Side-chain substitutions in a nanobody directed at a bacterial FAS1-like dehydratase domain

The starting design was a 118-residue nanobody modelled against a bacterial FAS1-like dehydratase domain-containing protein. All structures were computed rather than measured, and every statement about binding is a prediction drawn from a modelled interface.

Target sequence: MEKTITLNAITEKEVELFRKATLTEAPEFPLTFATRFRELEFALLTDLKVDIQQLLHTDQSYVYHAPLKVGDVPEITTRIKENREKRGMQFVVLETLVKSGGELKITSEAQMVIRLKQGDSP

Starting nanobody sequence: QVQLQESGGGLVQAGGSLRLSCAASGTDFRFGLYGWYRQAPGKEREFVATITSLGITNYADSVKGRFTISRDNAKNTVYLQMNSLKPEDTAVYYCAVILYWDPSRLYWGQGTQVTVSS

Predicted structure:
Amino acid sequence: MEKTITLNAITEKEVELFRKATLTEAPEFPLTFATRFRELEFALLTDLKVDIQQLLHTDQSYVYHAPLKVGDVPEITTRIKENREKRGMQFVVLETLVKSGGELKITSEAQMVIRLKQGDSP
Amino acid sequence: QVQLQESGGGLVQAGGSLRLSCAASGTDFRFGLYGWYRQAPGKEREFVATITSLGITNYADSVKGRFTISRDNAKNTVYLQMNSLKPEDTAVYYCAVILYWDPSRLYWGQGTQVTVSS
């Protein structure tokens, strides 16, 4: 299961945030910098009928292959890499590719743990 | 310090319409998954509708074709237009959000009562 969208052109403000993130490894860079690229993660979760109330844990990682530039038009593709159930938990792994002009700029991976509703925690 | 405030609930006759609003403050509204949930007396809170920051929507089967979720980023507000209301739509309606930069934290409003009389 996979979704693709094209976003508006990158602005100077956004490039500044991306440049800071690639140079500093700052733990807070995910705020505005990466939030636009997570859109399809939540769209796919709703397609999976995930009960967001049961989200227990999430991790995010990023790989920066090349810088984004003012005027780049990002194409975002997010896919489900893993969706499995074990012991009343659902484990979902989502991969996002950010491309511009056919060039891969960013890869990100989101890992999520969702409690499956059996109705009955002891 | 995310704050969500619902409004627009009330008493309406079956077949009628209401529009709920959810005003968001204390955050950048543009980057979150917003939703409406409802809880009838004696029942579990249930999903009604969600909307992503780019306008991708999802609906519970029980409300498809009757309810419409929308958002106005300039006003930091999410709406639920409820048409063709039925007595079984009677519930407290809650606005909720997950912010994309911290999806482990789910924020809730205080709720607004919707009562549909026959």

Residues are numbered sequentially along each chain, without an antibody numbering scheme. The nanobody sat across the target's helical stretch from Thr35 to Thr46. Its CDR2 residues Thr52, Ser53 and Leu54 hydrogen-bonded to target Glu39, while binder Leu33, Ile98, Tyr100 and Pro103 gathered around target Phe42. At one edge, binder Tyr37, Leu106 and Trp108 rested against the target's loop residue Gln53.

Round 1 put isoleucine in place of Leu106 in CDR3. Against the target, this form was predicted to perform on a par with the starting design. Isoleucine lay against target Gln53 as leucine had, suggesting that either hydrophobic isomer could fill the site. The starting design remained the current lead.

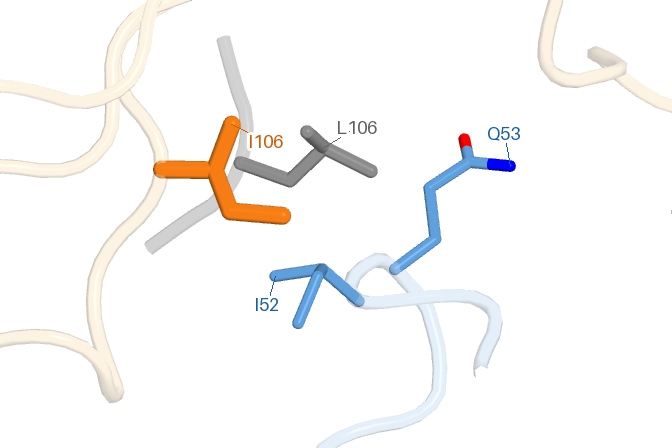
Isoleucine in place of Leu106 near target Ile52 and Gln53, with the old side chain gray, the new one orange and target residues blue. Only one of the repeated predictions is pictured each time, with dashes for its possible hydrogen bonds; a bond that most other predictions lack is treated as absent in the text.

Round 2 combined phenylalanine in place of Leu54 in CDR2 with serine in place of Pro103 in CDR3. According to the prediction, the pair made the binder better at holding the target. Phenylalanine kept leucine's contacts with target Glu39 and reached the hydrophobic Ile5 and Leu7. Serine stayed against target Phe42, left Thr58, and formed hydrogen bonds to Arg38 and His57 that proline could not offer. Either change could have helped, and both were carried forward.

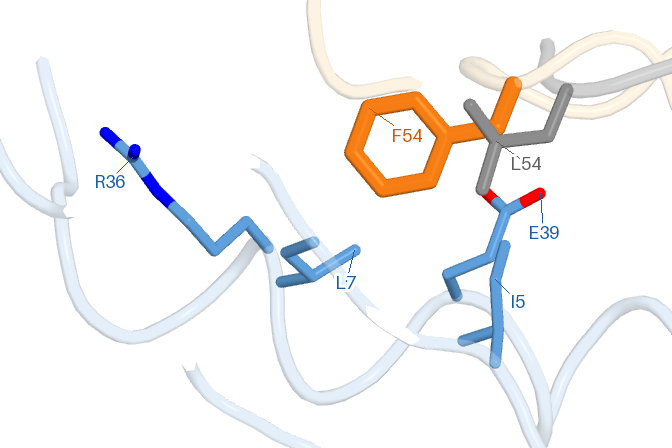
Phenylalanine in place of Leu54, with target Ile5, Leu7, Arg36 and Glu39.

Round 3 introduced asparagine in place of Ser53 in CDR2. Predicted engagement of the target intensified. Both residues bonded to target Glu39 through their backbone, and the only gain was packing of binder Tyr100 against target Arg38, so the contacts did not clearly explain the result. Asn53 joined the current lead.

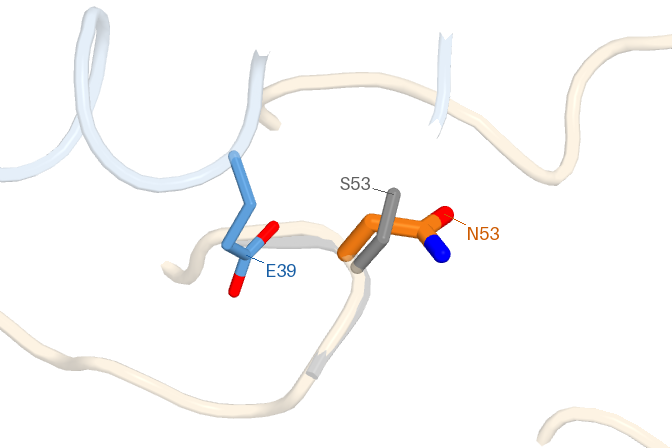
Asparagine in place of Ser53, beside target Glu39.

Round 4 placed leucine at Ile56 in CDR2, with valine in place of Ile98 and threonine in place of Tyr100 in CDR3. When these entered the current lead, predicted binding declined steeply. Leu56 moved from target Ala43 to Ile5 and Leu40, and Val98 still met Phe42. Tyrosine had spanned target Thr35, Arg38, Glu39 and Phe42 and hydrogen-bonded to Glu39, whereas threonine kept only the backbone bond to Arg38. Losing the ring was a plausible cause, though not an isolated one, and the set was dropped.

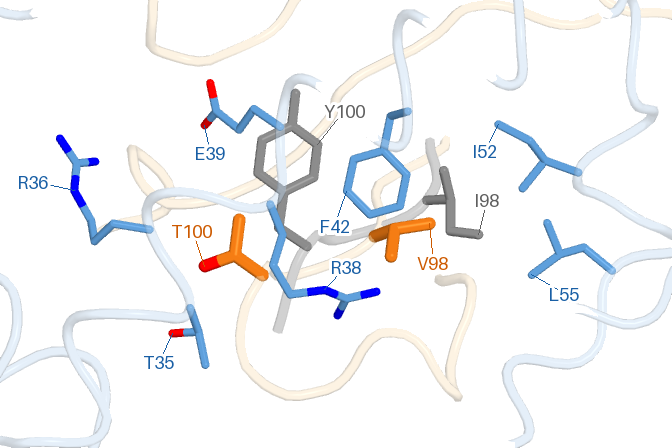
Threonine in place of Tyr100 and valine in place of Ile98, with target Thr35, Arg36, Arg38, Glu39, Phe42, Ile52 and Leu55.

Round 5 brought glutamate in place of Phe31 in CDR1, histidine in place of Phe54 and valine in place of Trp101 in CDR3. In this variant, the modelled interaction was strengthened. Where phenylalanine had simply leaned on target Arg36, Glu31 paired with its positive charge in a salt bridge. His54 exchanged contact with Arg36 for Ile5 and added a hydrogen bond to Glu39, while Val101 only grazed the Thr35 that tryptophan had covered. The charge pairing was an attractive but untested explanation, and all three substitutions were kept.

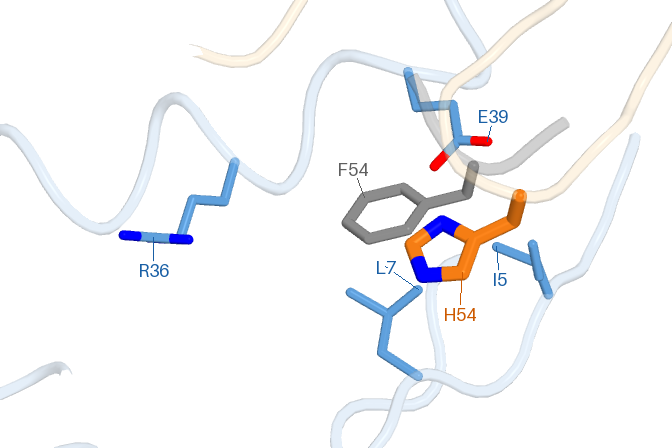
Histidine in place of Phe54, with target Ile5, Leu7, Arg36 and Glu39.

Round 6 put arginine in place of Leu33 in CDR1. This form was predicted to perform far worse against the target than the current lead. Leucine had rested on target Phe42, and the variant could not be positioned reliably. A long, charged side chain was probably ill suited to that hydrophobic surface, and Leu33 stayed.

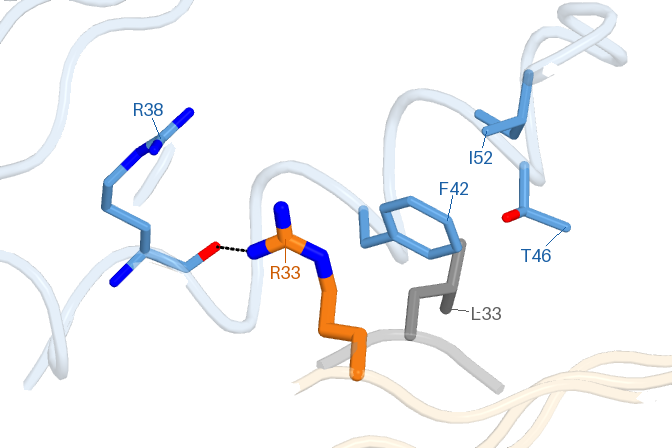
Arginine in place of Leu33, with target Arg38, Phe42, Thr46 and Ile52.

Round 7 paired isoleucine in place of Leu33 with glutamine in place of Ile98. By the prediction, they made the binder much worse at holding the target. Both original residues had contacted target Phe42, with Ile98 also reaching Ile52, but the variant yielded no trustworthy complex. The polar amide at 98 or the altered branching at 33 may have disturbed this nonpolar cluster. Neither was retained.

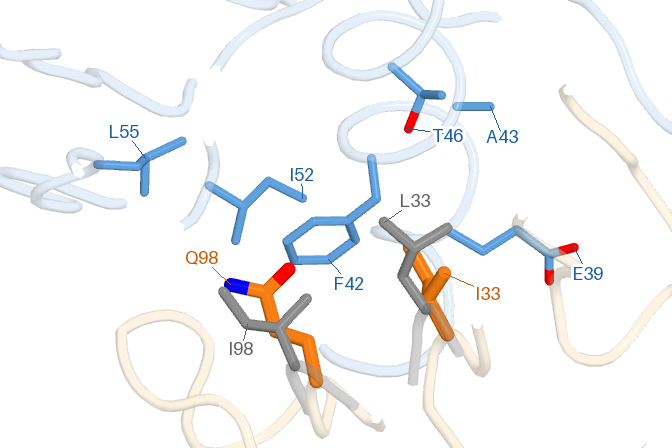
Glutamine in place of Ile98 and isoleucine in place of Leu33, with target Glu39, Phe42, Ala43, Thr46, Ile52 and Leu55.

Round 8 tested valine in place of Tyr100 alone. Computed engagement of the target waned. Valine preserved the backbone bond to target Arg38 and the packing on Arg38 and Phe42, but no longer reached Glu39; binder Ile98 also lost target Ile52. As with threonine earlier, a short side chain appeared unable to cover the helix as the ring did, and Tyr100 was kept.

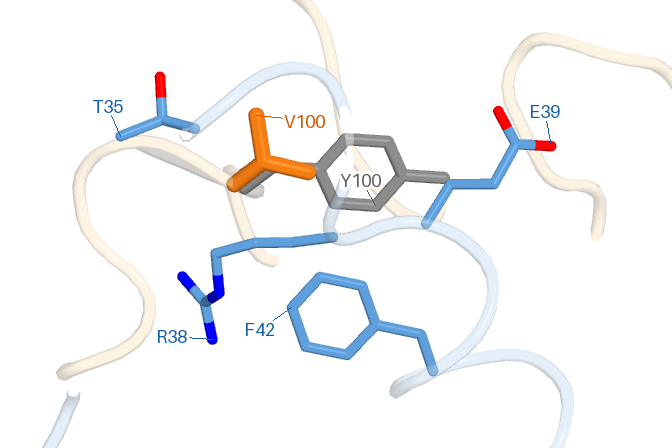
Valine in place of Tyr100, with target Thr35, Arg38, Glu39 and Phe42.

Round 9 introduced asparagine in place of Gly32 in CDR1, phenylalanine in place of His54 and glycine in place of Val101. With these in the current lead, predicted binding declined sharply. No dependable pose emerged. Gly32 had made no steady target contact and Val101 very little, so altered loop shape or flexibility was a possible cause, particularly as earlier leads had accommodated Phe54. The current lead was unchanged.

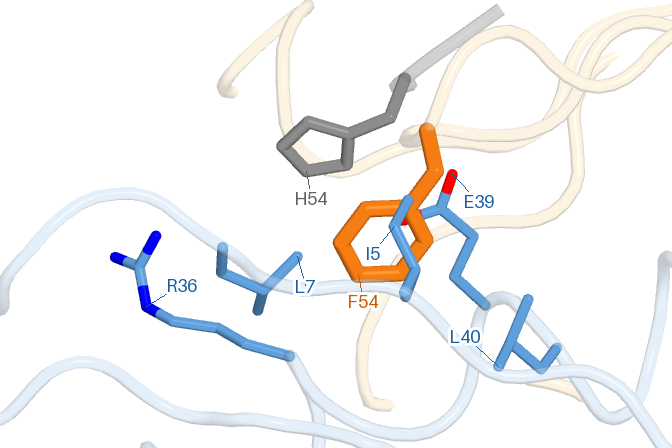
Phenylalanine in place of His54, laid onto the earlier design's pose, with target Ile5, Leu7, Arg36, Glu39 and Leu40.

Round 10 combined proline in place of Tyr100 with glutamine in place of Ser103. The modelled interaction was greatly weakened. The variant's placement was uncertain, leaving no new contacts to compare. Proline lacks both tyrosine's aromatic ring and a backbone hydrogen-bond donor, and glutamine may have been too long to reproduce serine's bonds to target Arg38 and His57. Both were discarded.

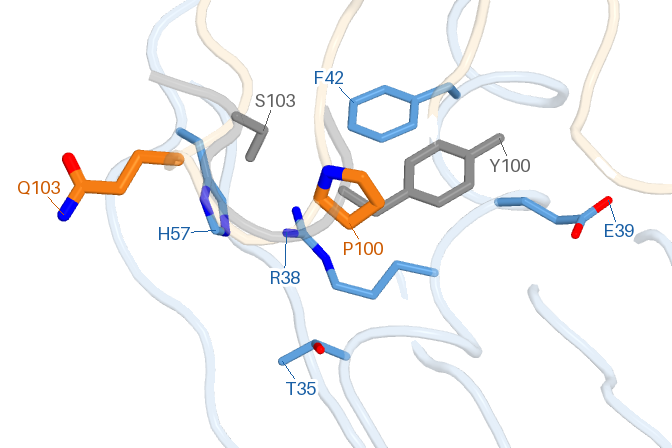
Proline in place of Tyr100 and glutamine in place of Ser103, with target Thr35, Arg38, Glu39, Phe42 and His57.

Round 11 put tyrosine in place of Gly55 in CDR2. Against the target, this form was expected to perform about as well as the current lead. Glycine had only brushed target Glu39, and tyrosine found no lasting partner, presumably because it faced solvent. Gly55 remained.

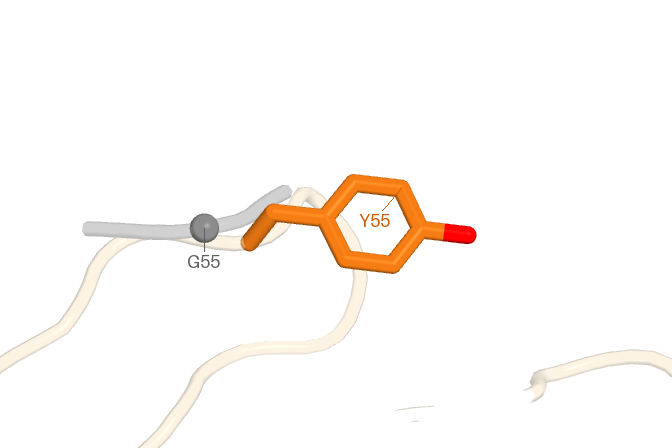
Tyrosine in place of Gly55, with no target residue close enough to be drawn.

Round 12 introduced leucine in place of Thr52 in CDR2. According to the prediction, it made the binder worse at holding the target. Leucine spread over target Glu39, Phe42 and Ala43 but gave up threonine's hydrogen bond to Glu39, and binder Thr50 and Asn58 lost interactions with target Thr46. A small hydroxyl-bearing residue evidently suited the neighboring carboxylate better than added bulk, so Thr52 stayed.

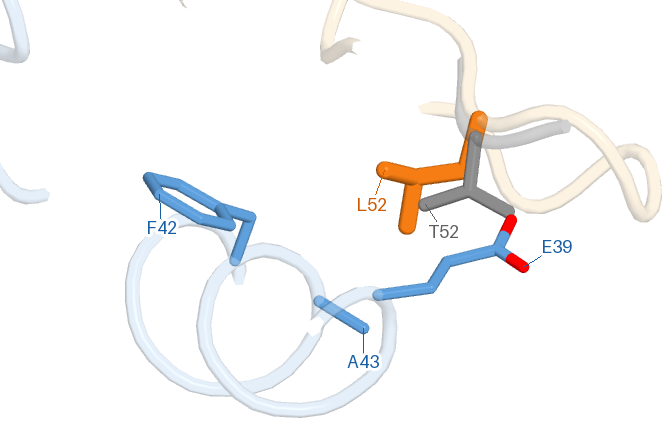
Leucine in place of Thr52, with target Glu39, Phe42 and Ala43.

Round 13 placed threonine at Leu106. Predicted engagement of the target fell. Leucine had lain against target Ile52 and Gln53, whereas threonine held neither, and binder Tyr37 and Arg45 also lost their interactions with Gln53. Given the earlier tolerance of isoleucine, the position seemed to need a sizeable hydrophobic side chain. Leu106 was retained.

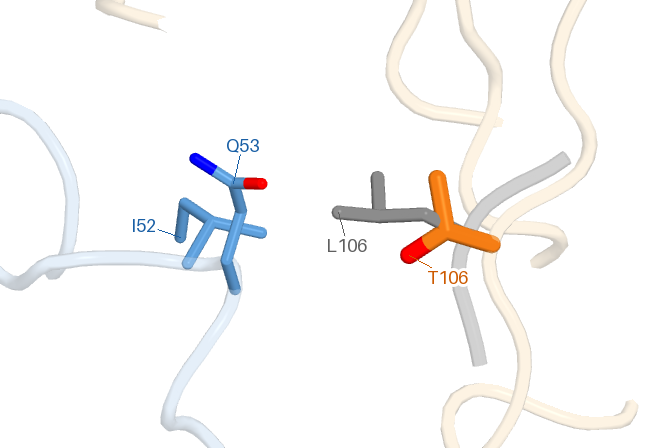
Threonine in place of Leu106, with target Ile52 and Gln53.

Round 14 tested phenylalanine in place of His54 alone. When it was introduced into the current lead, predicted binding improved. Phenylalanine gave up target Ile5 and histidine's extra hydrogen bond to Glu39, but regained Arg36 and kept Leu7 and the backbone bond. Binder Phe29 also settled against target Phe18 and Thr22. A nonpolar ring apparently fitted better here, implying that the gain in round 5 and the loss in round 9 arose from the accompanying substitutions. Phe54 was carried forward.

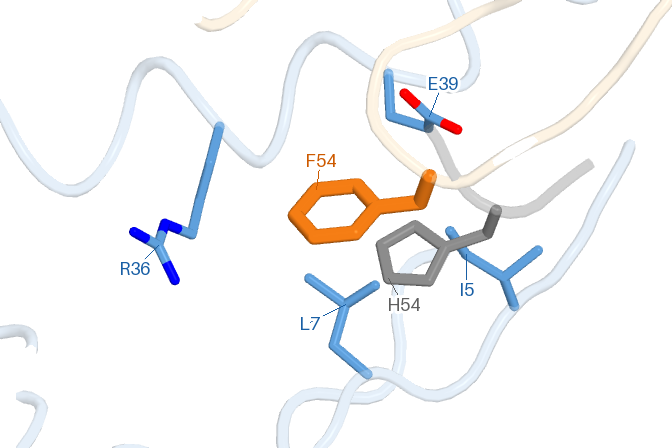
Phenylalanine in place of His54, with target Ile5, Leu7, Arg36 and Glu39.

Round 15 put valine in place of Phe29 in CDR1. In this variant, the computed interaction was strengthened. Valine kept target Phe18 and Ala21 while releasing Thr22, and neighboring binder Asp28 came to rest on target Leu17. The smaller side chain may have let the loop sit closer to this helix, although binder Glu44 lost its salt bridge to target Lys117. The variant became the current lead.

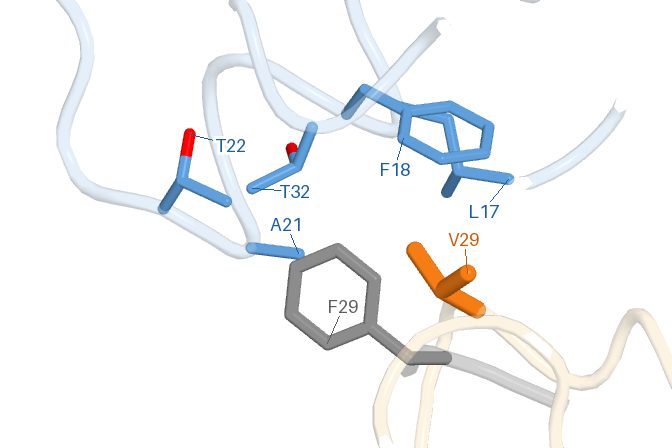
Valine in place of Phe29, with target Leu17, Phe18, Ala21, Thr22 and Thr32.

Round 16 combined asparagine in place of Asp28 with leucine in place of both Phe54 and Ile98. This form was predicted to perform far worse than the current lead. Asn28 lost target Leu17, Leu54 retained Glu39 but lost Leu7 and Arg36, and Leu98 retained Phe42 but lost Ile52. Packing thinned at every altered site, so no single substitution could be blamed, and none was adopted.

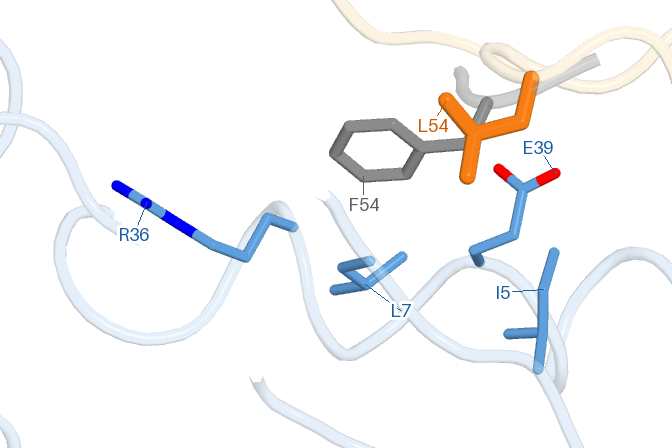
Leucine in place of Phe54, with target Ile5, Leu7, Arg36 and Glu39.

The best design overall came from round 15 and carried Val29, Glu31, Asn53, Phe54, Val101 and Ser103. Its interface was modelled with confidence, and it was predicted to bind far better than the starting design.

Final nanobody sequence: QVQLQESGGGLVQAGGSLRLSCAASGTDVREGLYGWYRQAPGKEREFVATITNFGITNYADSVKGRFTISRDNAKNTVYLQMNSLKPEDTAVYYCAVILYVDSSRLYWGQGTQVTVSS

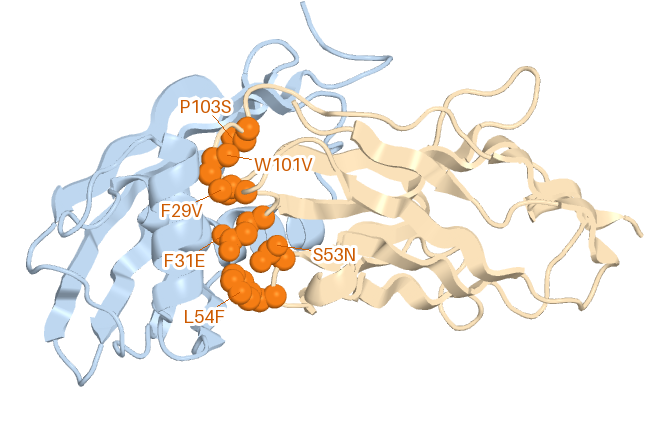
The final complex, with the target pale blue, the binder pale orange and side chains that differ from the start shown as orange spheres.

The predictions favored a binder that covered target Phe42 and Ile52 with hydrophobic Leu33 and Ile98, met target Glu39 with the hydroxyl of Thr52, and laid the large ring of Tyr100 along the same helix. They also favored phenylalanine at binder position 54 against target Leu7 and Arg36, leucine or isoleucine at 106 beside target Gln53, compact valine at 29 against target Phe18, and asparagine at 53. Binder Glu31 opposite target Arg36, and Ser103 between target Arg38 and His57, made chemically sensible pairings, though neither was tested alone. The predictions disfavored arginine at binder position 33, a hydrophobic replacement at 52 and short side chains at 100 or 106. Changes to binder Gly32 or Ile98 appeared only in combinations with poor predicted binding and warranted caution.